# An antibody Fv against a Moorella nucleotidyltransferase domain protein

We began with an antibody Fv modelled against a nucleotidyltransferase domain protein from Moorella.

Our starting design: VH: DVQLQESGPGLVKPSQSLSLTCSVTGYSIKDKFFVNWIRQFPGNKLEWMGYILSGRSTYYNPSLKNRVSITRDTSKNQFFLKLNSVTAEDTARYYCTRQQQYPGYWGQGTLVTVSA VL: DIVMTQSQKFMSTSVGDRVSITCKASQNVFWFLAWYQQKPGQSPKLLIYSADFRFTGVPDRFTGSGSGTDFTLTINNMKSEDLADYFCQQSIGASLTFGAGTKLELK

Our target: MMAAKDLAIARKVKERLTGKIPLYEVRLFGSRARGQASPDSDLDLYLETGPLSREQKRLISEVAWEVGFENDVVIVPLAVNRNEALNGPFSISPLYRSIKKEGIKV

Computed backbone of the complex, before any changes:
């Protein structure tokens, strides 16, 4: 069972990035999505995005840091271009399949 | 304006525990950071040891997890490193660092020698 | 554990040269890569974060490039004050790991 706190944290990241980057989808995945997290587990986020500028990449890192700091957790933002997620080698990777199967849409 | 100062014994005997203090000054309430402990061995290799977040969650280097603990005293802005069961291989310069997204500001470091 | 490899431990160079220091990650670290400079007797200083952003006060002759697994720190118009050890460091997750360093020396 995923903790409601983890989903609330993921929503904060989504909210702060919405309108500032081409963000199509956010999913919480990994041990926290499976309900297997310990207190020192990372919070893994999948961000499906359009093309990102250098400044937008920096912003993703900044937001993940700030939200993580405010919520006493380390947030790992895995940002993947939508075209690559749908049409590139990532689309058939075990990681992508796990994110889509186990990940919780935010 | 942010200053970090490491302190503690410079000489520790094998099998004992190493205890260090990091004192942080000059920050404002708007400065979001946490404190890393990073050590540098003879030969210059850097190794991250761990950090403690503001809510007291800790993250440790897996190679050290059973020997290291990091704690804090928020009333005095002090951070503490304890490393148990030391050997000569733990001889290093120990740094505390202020980290926001990255460890951007480092103390001077304190040399700890583990010797009989 | 993500291993950061700096294949050259030493590099000989001359004032005015263009110098490139490489760093390879054992797995994809995207853009979560930093570079540090350490001069003798000093603490490491952050030069580059997020692969290609210069930290405050870093001269523009220092540039970072790369993404994924292969990263480069380039020093254009090398100066004597740039003689130092250089370390890469990944920060994609909670664990931080550093390369073993590259020391720049005069020819």
């Amino acid at each position: 069972m995923m903790a409601a706190k983890d989903l609330a944290i993921a929503r904060k990241v989504k909210e702060r990035l919405t309108g500032k980057i081409p963000l199509y989808e956010v999913r919480l995945f990994g041990s926290r999505a499976r309900g297997q997290a310990s207190p020192d587990s990372d919070l893994d986020l999948y961000l499906e995005t359009g093309p990102l500028s250098r400044e937008q990449k920096r912003l993703i890192s900044e937001v993940a840091w700030e939200v993580g700091f405010e919520n006493d957790v380390v947030i790992v933002p895995l940002a993947v271009n939508r075209n690559e997620a749908l049409n590139g080698p990532f689309s058939i990777s075990p990681l992508y399949r796990s994110i889509k199967k186990e990940g919780i849409k935010v | 304006d942010v200053q970090l100062q490491e302190s503690g014994p410079g000489l520790v005997k094998p099998s004992q525990s190493l205890s260090l203090t990091c004192s942080v000054t000059g920050y404002s309430i708007k400065d979001k950071f946490f404190v890393n402990w990073i050590r540098q061995f003879p030969g210059n290799k850097l190794e991250w040891m761990g950090y403690i977040l503001s809510g007291r969650s800790t993250y440790y280097n897996p190679s050290l997890k059973n020997r290291v603990s990091i704690t804090r005293d928020t009333s005095k802005n002090q951070f503490f490193l304890k490393l148990n069961s030391v050997t000569a291989e733990d001889t290093a310069r120990y740094y505390c660092t202020r980290q926001q997204q990255y460890p951007g500001y480092w103390g001077q470091g304190t040399l700890v020698t583990v010797s009989a | 554990d993500i291993v950061m490899t700096q294949s050259q431990k030493f590099m000989s160079t001359s004032v005015g040269d263009r110098v490139s220091i490489t760093c390879k990650a054992s797995q994809n670290v995207f853009w979560f890569l930093a570079w540090y400079q350490q001069k003798p007797g000093q603490s490491p200083k952050l030069l580059i974060y997020s692969a290609d952003f210069r930290f405050t006060g870093v001269p523009d002759r220092f540039t970072g490039s790369g993404s994924g697994t292969d990263f480069t720190l380039t020093i254009n118009n090398m100066k004597s004050e740039d003689l130092a050890d250089y370390f890469c460091q990944q920060s994609i997750g909670a664990s931080l790991t550093f390369g073993a360093g590259t020391k720049l020396e005069l020819k």

Structures and binding effects alike were computed, not measured. Numbering runs sequentially along each chain.

Picture the heavy chain on a largely acidic surface. CDR-H1 and CDR-H3 met the helix bearing target W65 and F69, while CDR-H2 lay along target D72 to V74. The light chain set aromatic rings against target P77 and L78 and a basic helical patch, target R54, K57 and R58. We'll compare each mutant with the parent sequence, meaning the best design up to that point.

## 1. Heavy L53P, S57R and Y59R; light Y49V

Applied to the parent sequence, these swaps were predicted to disfavor binding. Heavy R57 formed salt bridges with target D40 and D72, but the hydrogen bonds from heavy G55, S57 and Y59 disappeared, along with heavy L53's packing. Light V49 lost a glancing contact with target R58. The new charge pairs apparently couldn't replace a close fit.

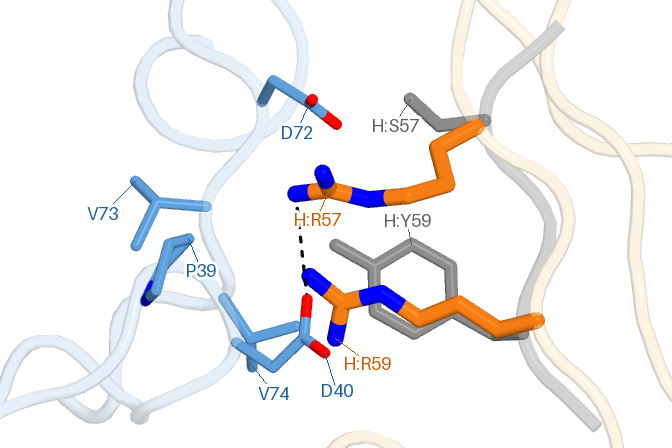
Heavy Y59R and S57R near target D40, D72 and V74, with the old binder overlaid on the new pose (old side chains gray, new orange, target blue). These views use one predicted model apiece and draw its polar contacts as dashes; the text goes by what most predictions agree on, which may be fewer bonds.

## 2. Heavy S57L

Checked in silico, heavy S57L looked like a downgrade. Serine had hydrogen-bonded to both the side chain and backbone of target D72; leucine, lacking a hydroxyl, only rested against it. Heavy G55 and Y59 also lost hydrogen bonds, although heavy R56 gained a salt bridge to target D72.

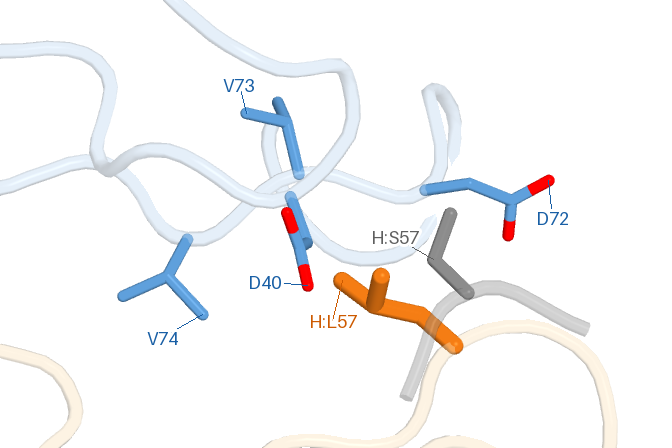
Heavy S57L beside target D40, D72, V73 and V74.

## 3. Heavy F34A

In silico, the heavy F34A mutant's affinity improved over the parent sequence. Alanine gave up target F69 but kept target W65, which gained packing from heavy L53 and a hydrogen bond from heavy K32's backbone. Removing the ring probably let these neighbors settle closer. We carried this swap forward.

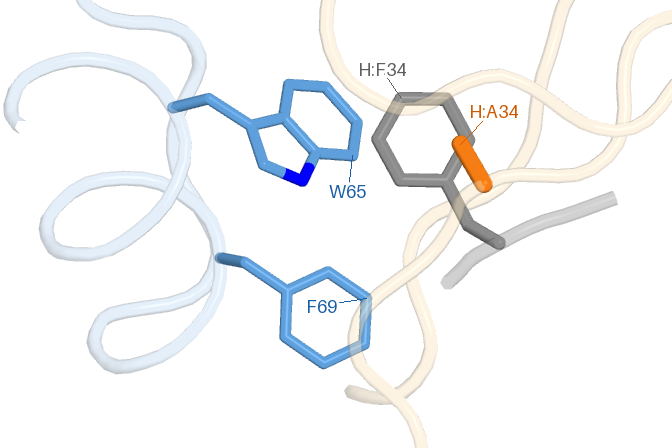
Heavy F34A beside target W65 and F69.

## 4. Light F55H

Predicted binding under light F55H was preserved. Neither ring made a lasting target contact from this CDR-L2 position, and the parent sequence stayed.

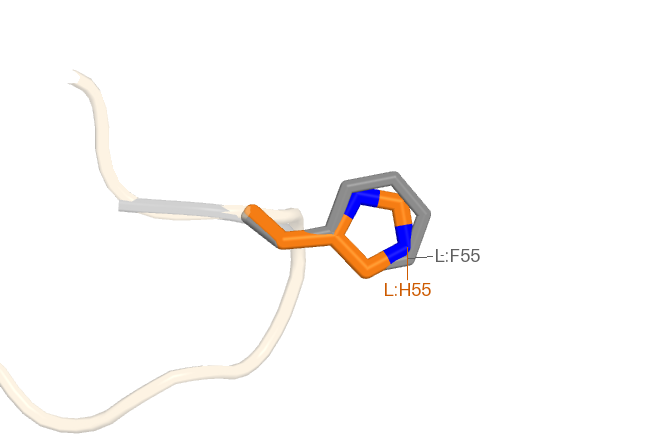
Light F55H, with no target residue close enough to draw.

## 5. Light F53K

Introduced into the parent sequence, light F53K strongly disfavored modelled binding. The CDR-L2 phenylalanine had lain against target R54, E55 and R58; lysine merely grazed the arginines, and the contacts gained with heavy F34A vanished. Arginine's flat group and hydrocarbon stem offer packing surface, but its charge would likely repel lysine.

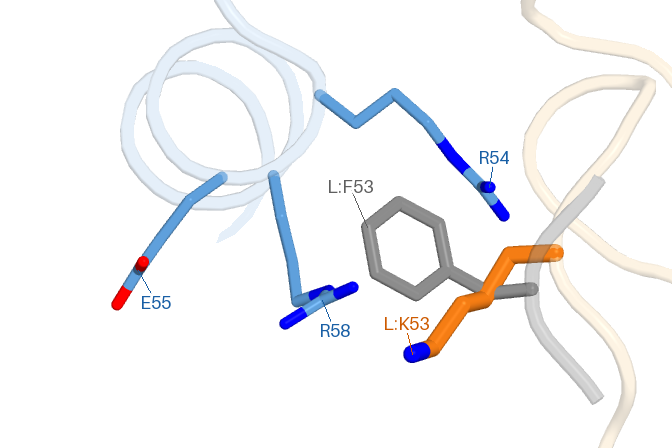
Light F53K beside target R54, E55 and R58.

## 6. Heavy D31E

Checked computationally, heavy D31E looked like a wash and wasn't kept. The CDR-H1 side chain grew longer with the same charge, but neither version steadily engaged the target.

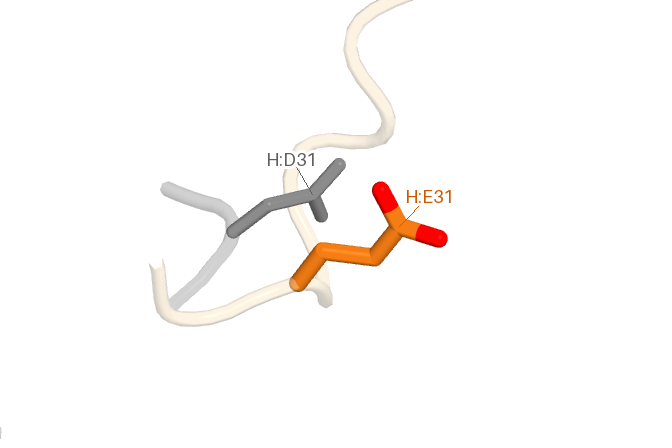
Heavy D31E, with no target residue within drawing range.

## 7. Heavy G55Y and Q99L; light S50T and G93D

This mutant's computed affinity fell far below the parent sequence's. Heavy G55's backbone had hydrogen-bonded to target D72, while heavy Q99, light S50 and light G93 had only brushed the target. Replacing two glycines might have strained or crowded the loops, but no reliable pose emerged to explain the decline.

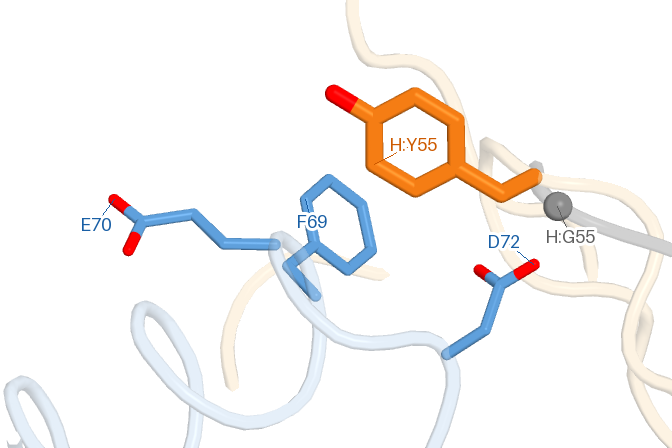
Heavy G55Y near target F69, E70 and D72.

## 8. Heavy L53M

Modelled binding under heavy L53M was impaired. This CDR-H2 leucine had nestled against target W65, D72 and V73; the longer methionine met target F69 instead. Notice the neighbors, too: heavy Y51 left target V74, and heavy S57 lost some hydrogen bonding to target D72.

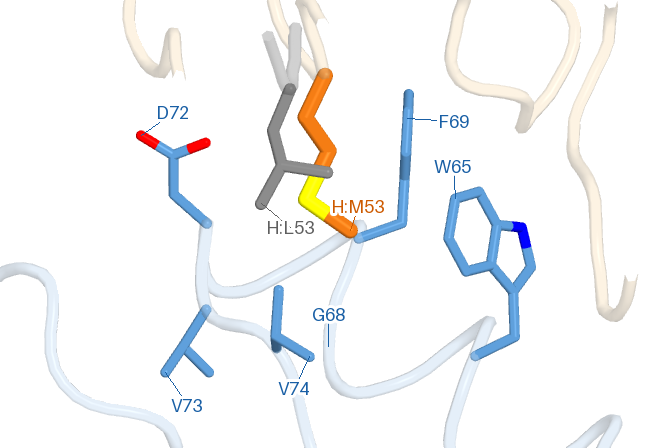
Heavy L53M among target W65, F69, D72 and V73.

## 9. Heavy L53I

Applied to the parent sequence, heavy L53I disfavored predicted binding. Isoleucine likewise traded leucine's partners for target F69, and heavy K32 lost its packing against target E70. Since leucine and isoleucine are isomers, shape seemed to matter here beyond hydrophobicity.

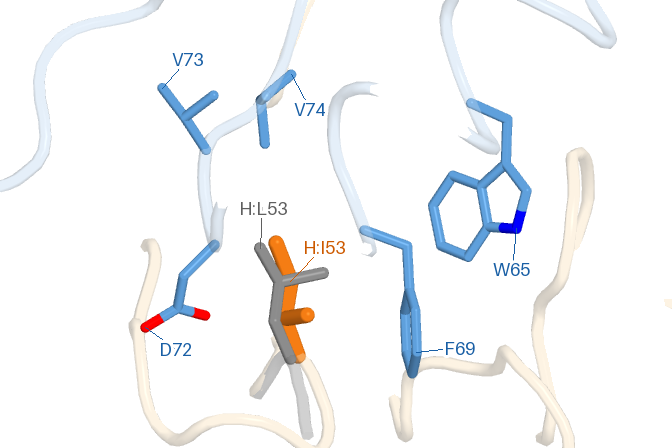
Heavy L53I among target W65, F69, D72 and V73.

## 10. Heavy Q100Y; light W31E, F53L and I92F

Checked in silico, this combination looked like an upgrade. In CDR-H3, heavy Y100 kept glutamine's contact with target W65 and added hydrogen bonds to target E62 and E66. In CDR-L1, light E31 exchanged tryptophan's packing and hydrogen bond for a salt bridge with target K57. Light L53 lay against target R54, K57 and R58, while light F92 lost isoleucine's contacts with target V76 and L78.

A hydroxyl among acids and an acid beside lysine both made chemical sense, but we couldn't credit any single swap. All four went forward.

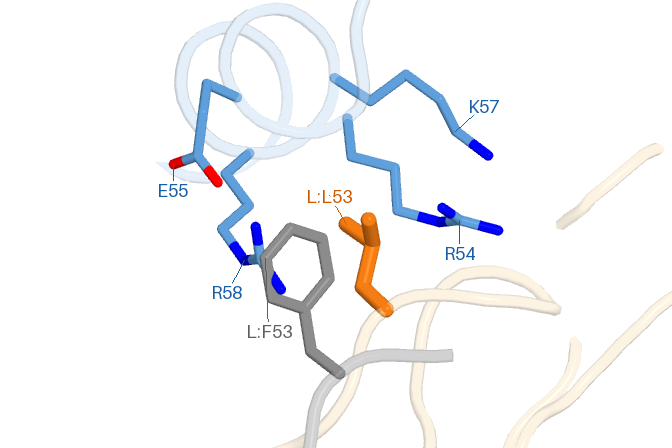
Light F53L beside target R54, E55, K57 and R58.

## 11. Heavy K30T

In silico, the heavy K30T mutant's affinity was on par with the parent sequence's. Neither residue held on to the target from this CDR-H1 position, and the swap wasn't retained.

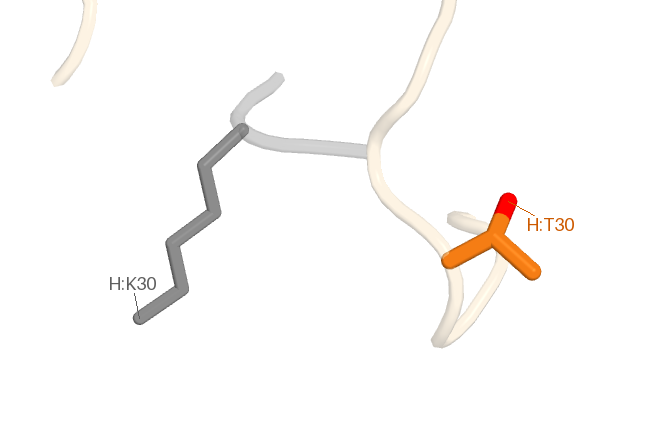
Heavy K30T, with the old binder overlaid on the new pose and no target residue near enough to show.

## 12. Heavy Q99F and Y100W; light F32W and L53Y

Predicted binding under these swaps was severely impaired. Each enlarged a residue already in contact: heavy Q99 and Y100 at target W65, light F32 along target V76 to L78, and light L53 at the basic patch. Crowding was plausible, but the mutant's placement was too uncertain to tell.

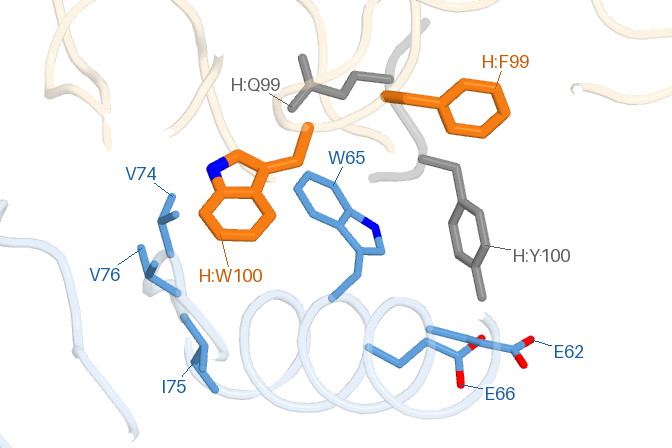
Heavy Y100W and Q99F near target E62, W65 and E66, with the mutant overlaid on the earlier pose.

## 13. Heavy K32F and L53Y; light D52N and L53D

Made in the parent sequence, these swaps sharply disfavored computed binding. They removed the charges pairing heavy K32 with target E66 and E70, and light D52 with target R54 and K57. Both packing leucines were replaced as well. Without a dependable pose, we couldn't apportion the blame.

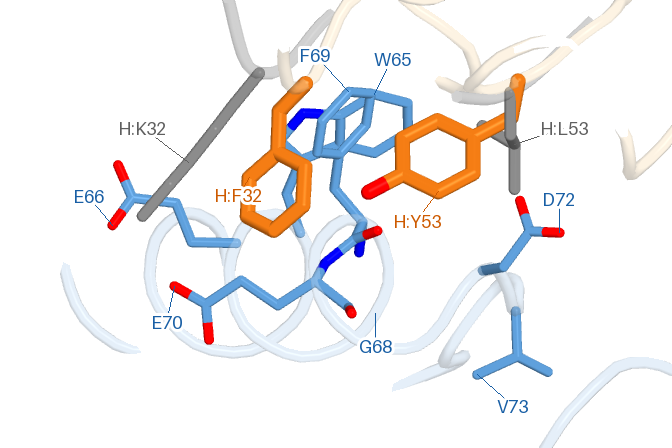
Heavy L53Y and K32F near target W65, E66, E70 and D72, with the mutant overlaid on the earlier pose.

## 14. Heavy K32G

Checked computationally, heavy K32G looked like a step down. Lysine had bridged to target E66 and E70, leaned on target F69 and hydrogen-bonded through its backbone to target W65. Glycine only skimmed target F69, and heavy Y100 lost target E66. Those losses apparently outweighed any relief from removing a positive charge near target R16.

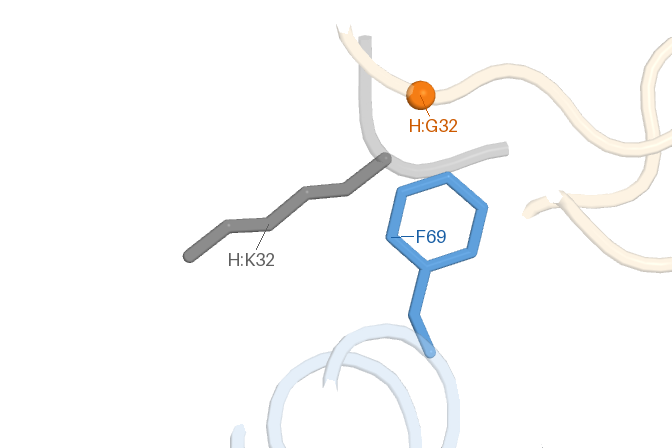
Heavy K32G near target F69, with the old binder overlaid on the new pose.

## 15. Heavy S57L

In silico, the heavy S57L mutant's affinity roughly matched the current parent sequence's. Serine's hydrogen bonds to target D72 went again, but this time leucine reached target D40 and V73, and heavy L53 gained target F69. That packing may have compensated, so the swap's cost seemed to depend on its background. It wasn't kept.

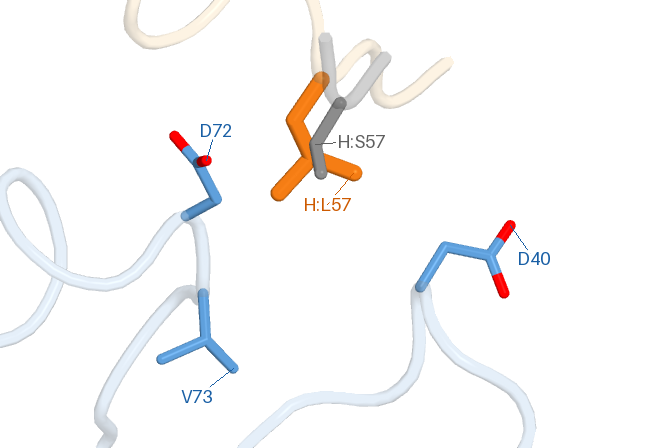
Heavy S57L beside target D40, D72 and V73.

## 16. Heavy A34L

Expected binding under heavy A34L was impaired. Both residues contacted target W65, but with leucine, heavy Y59 lost its packing and hydrogen bond at target V74. As with the original phenylalanine, bulk here seemed to cost contacts elsewhere.

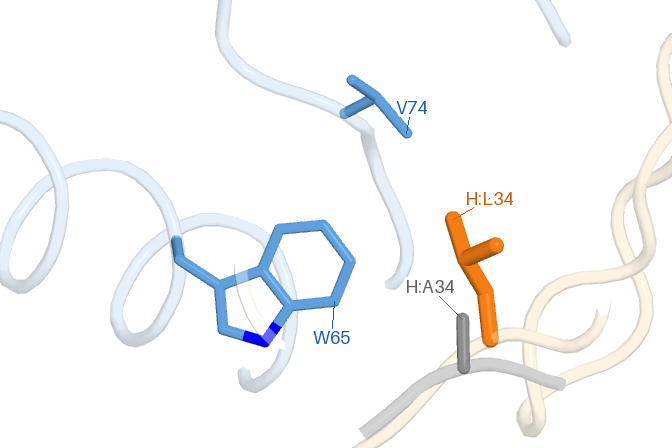
Heavy A34L beside target W65 and V74.

## 17. Heavy Q101A

Applied to the parent sequence, heavy Q101A was predicted to be binding-neutral. The CDR-H3 glutamine had hydrogen-bonded to target S61 and E62, whereas alanine only grazed target S61 and W65. Heavy K32 and Y100 lost polar contacts too, so the contacts didn't explain this tolerance. The parent sequence stayed.

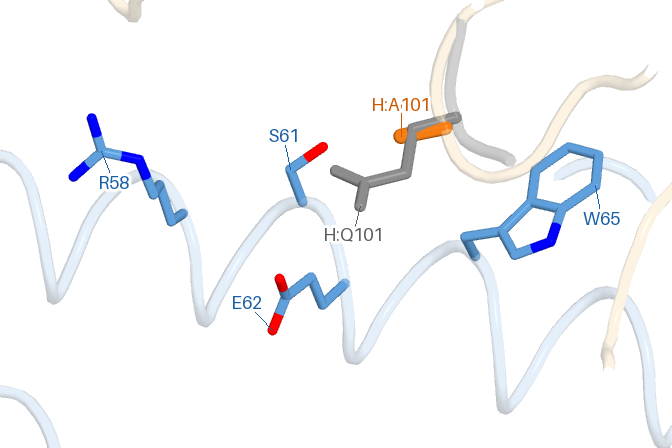
Heavy Q101A beside target R58, S61, E62 and W65.

## What the predictions favored

The best design carried heavy F34A and Q100Y with light W31E, F53L and I92F. It had a confidently modelled interface and better predicted binding than the start.

Its sequence: VH: DVQLQESGPGLVKPSQSLSLTCSVTGYSIKDKFAVNWIRQFPGNKLEWMGYILSGRSTYYNPSLKNRVSITRDTSKNQFFLKLNSVTAEDTARYYCTRQYQYPGYWGQGTLVTVSA VL: DIVMTQSQKFMSTSVGDRVSITCKASQNVFEFLAWYQQKPGQSPKLLIYSADLRFTGVPDRFTGSGSGTDFTLTINNMKSEDLADYFCQQSFGASLTFGAGTKLELK

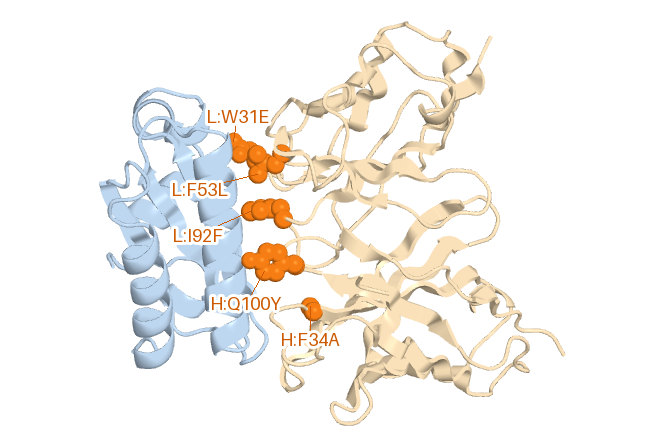
The final complex, target pale blue and binder pale orange, with side chains changed from the start as orange spheres.

So what did this target want? On the heavy chain, single swaps favored lysine at 32 beside target E66 and E70, a small residue at 34 beside target W65, and leucine's shape at 53 against target D72 to V74. Heavy S57, Y59 and Y100 supplied hydrogen bonds, although heavy S57, like heavy Q101, was replaceable in the final background.

On the light chain, the favored design put aromatic F30 and F32 around target L78, and met target R54, K57 and R58 with acidic E31 and D52 and nonpolar L53. Of these positions, only light 53 was probed alone.

The predictions argued against lysine at light 53, bulk at heavy 34, methionine or isoleucine at heavy 53, and stripping heavy K32's side chain. More tentatively, they discouraged enlarging several interface residues at once.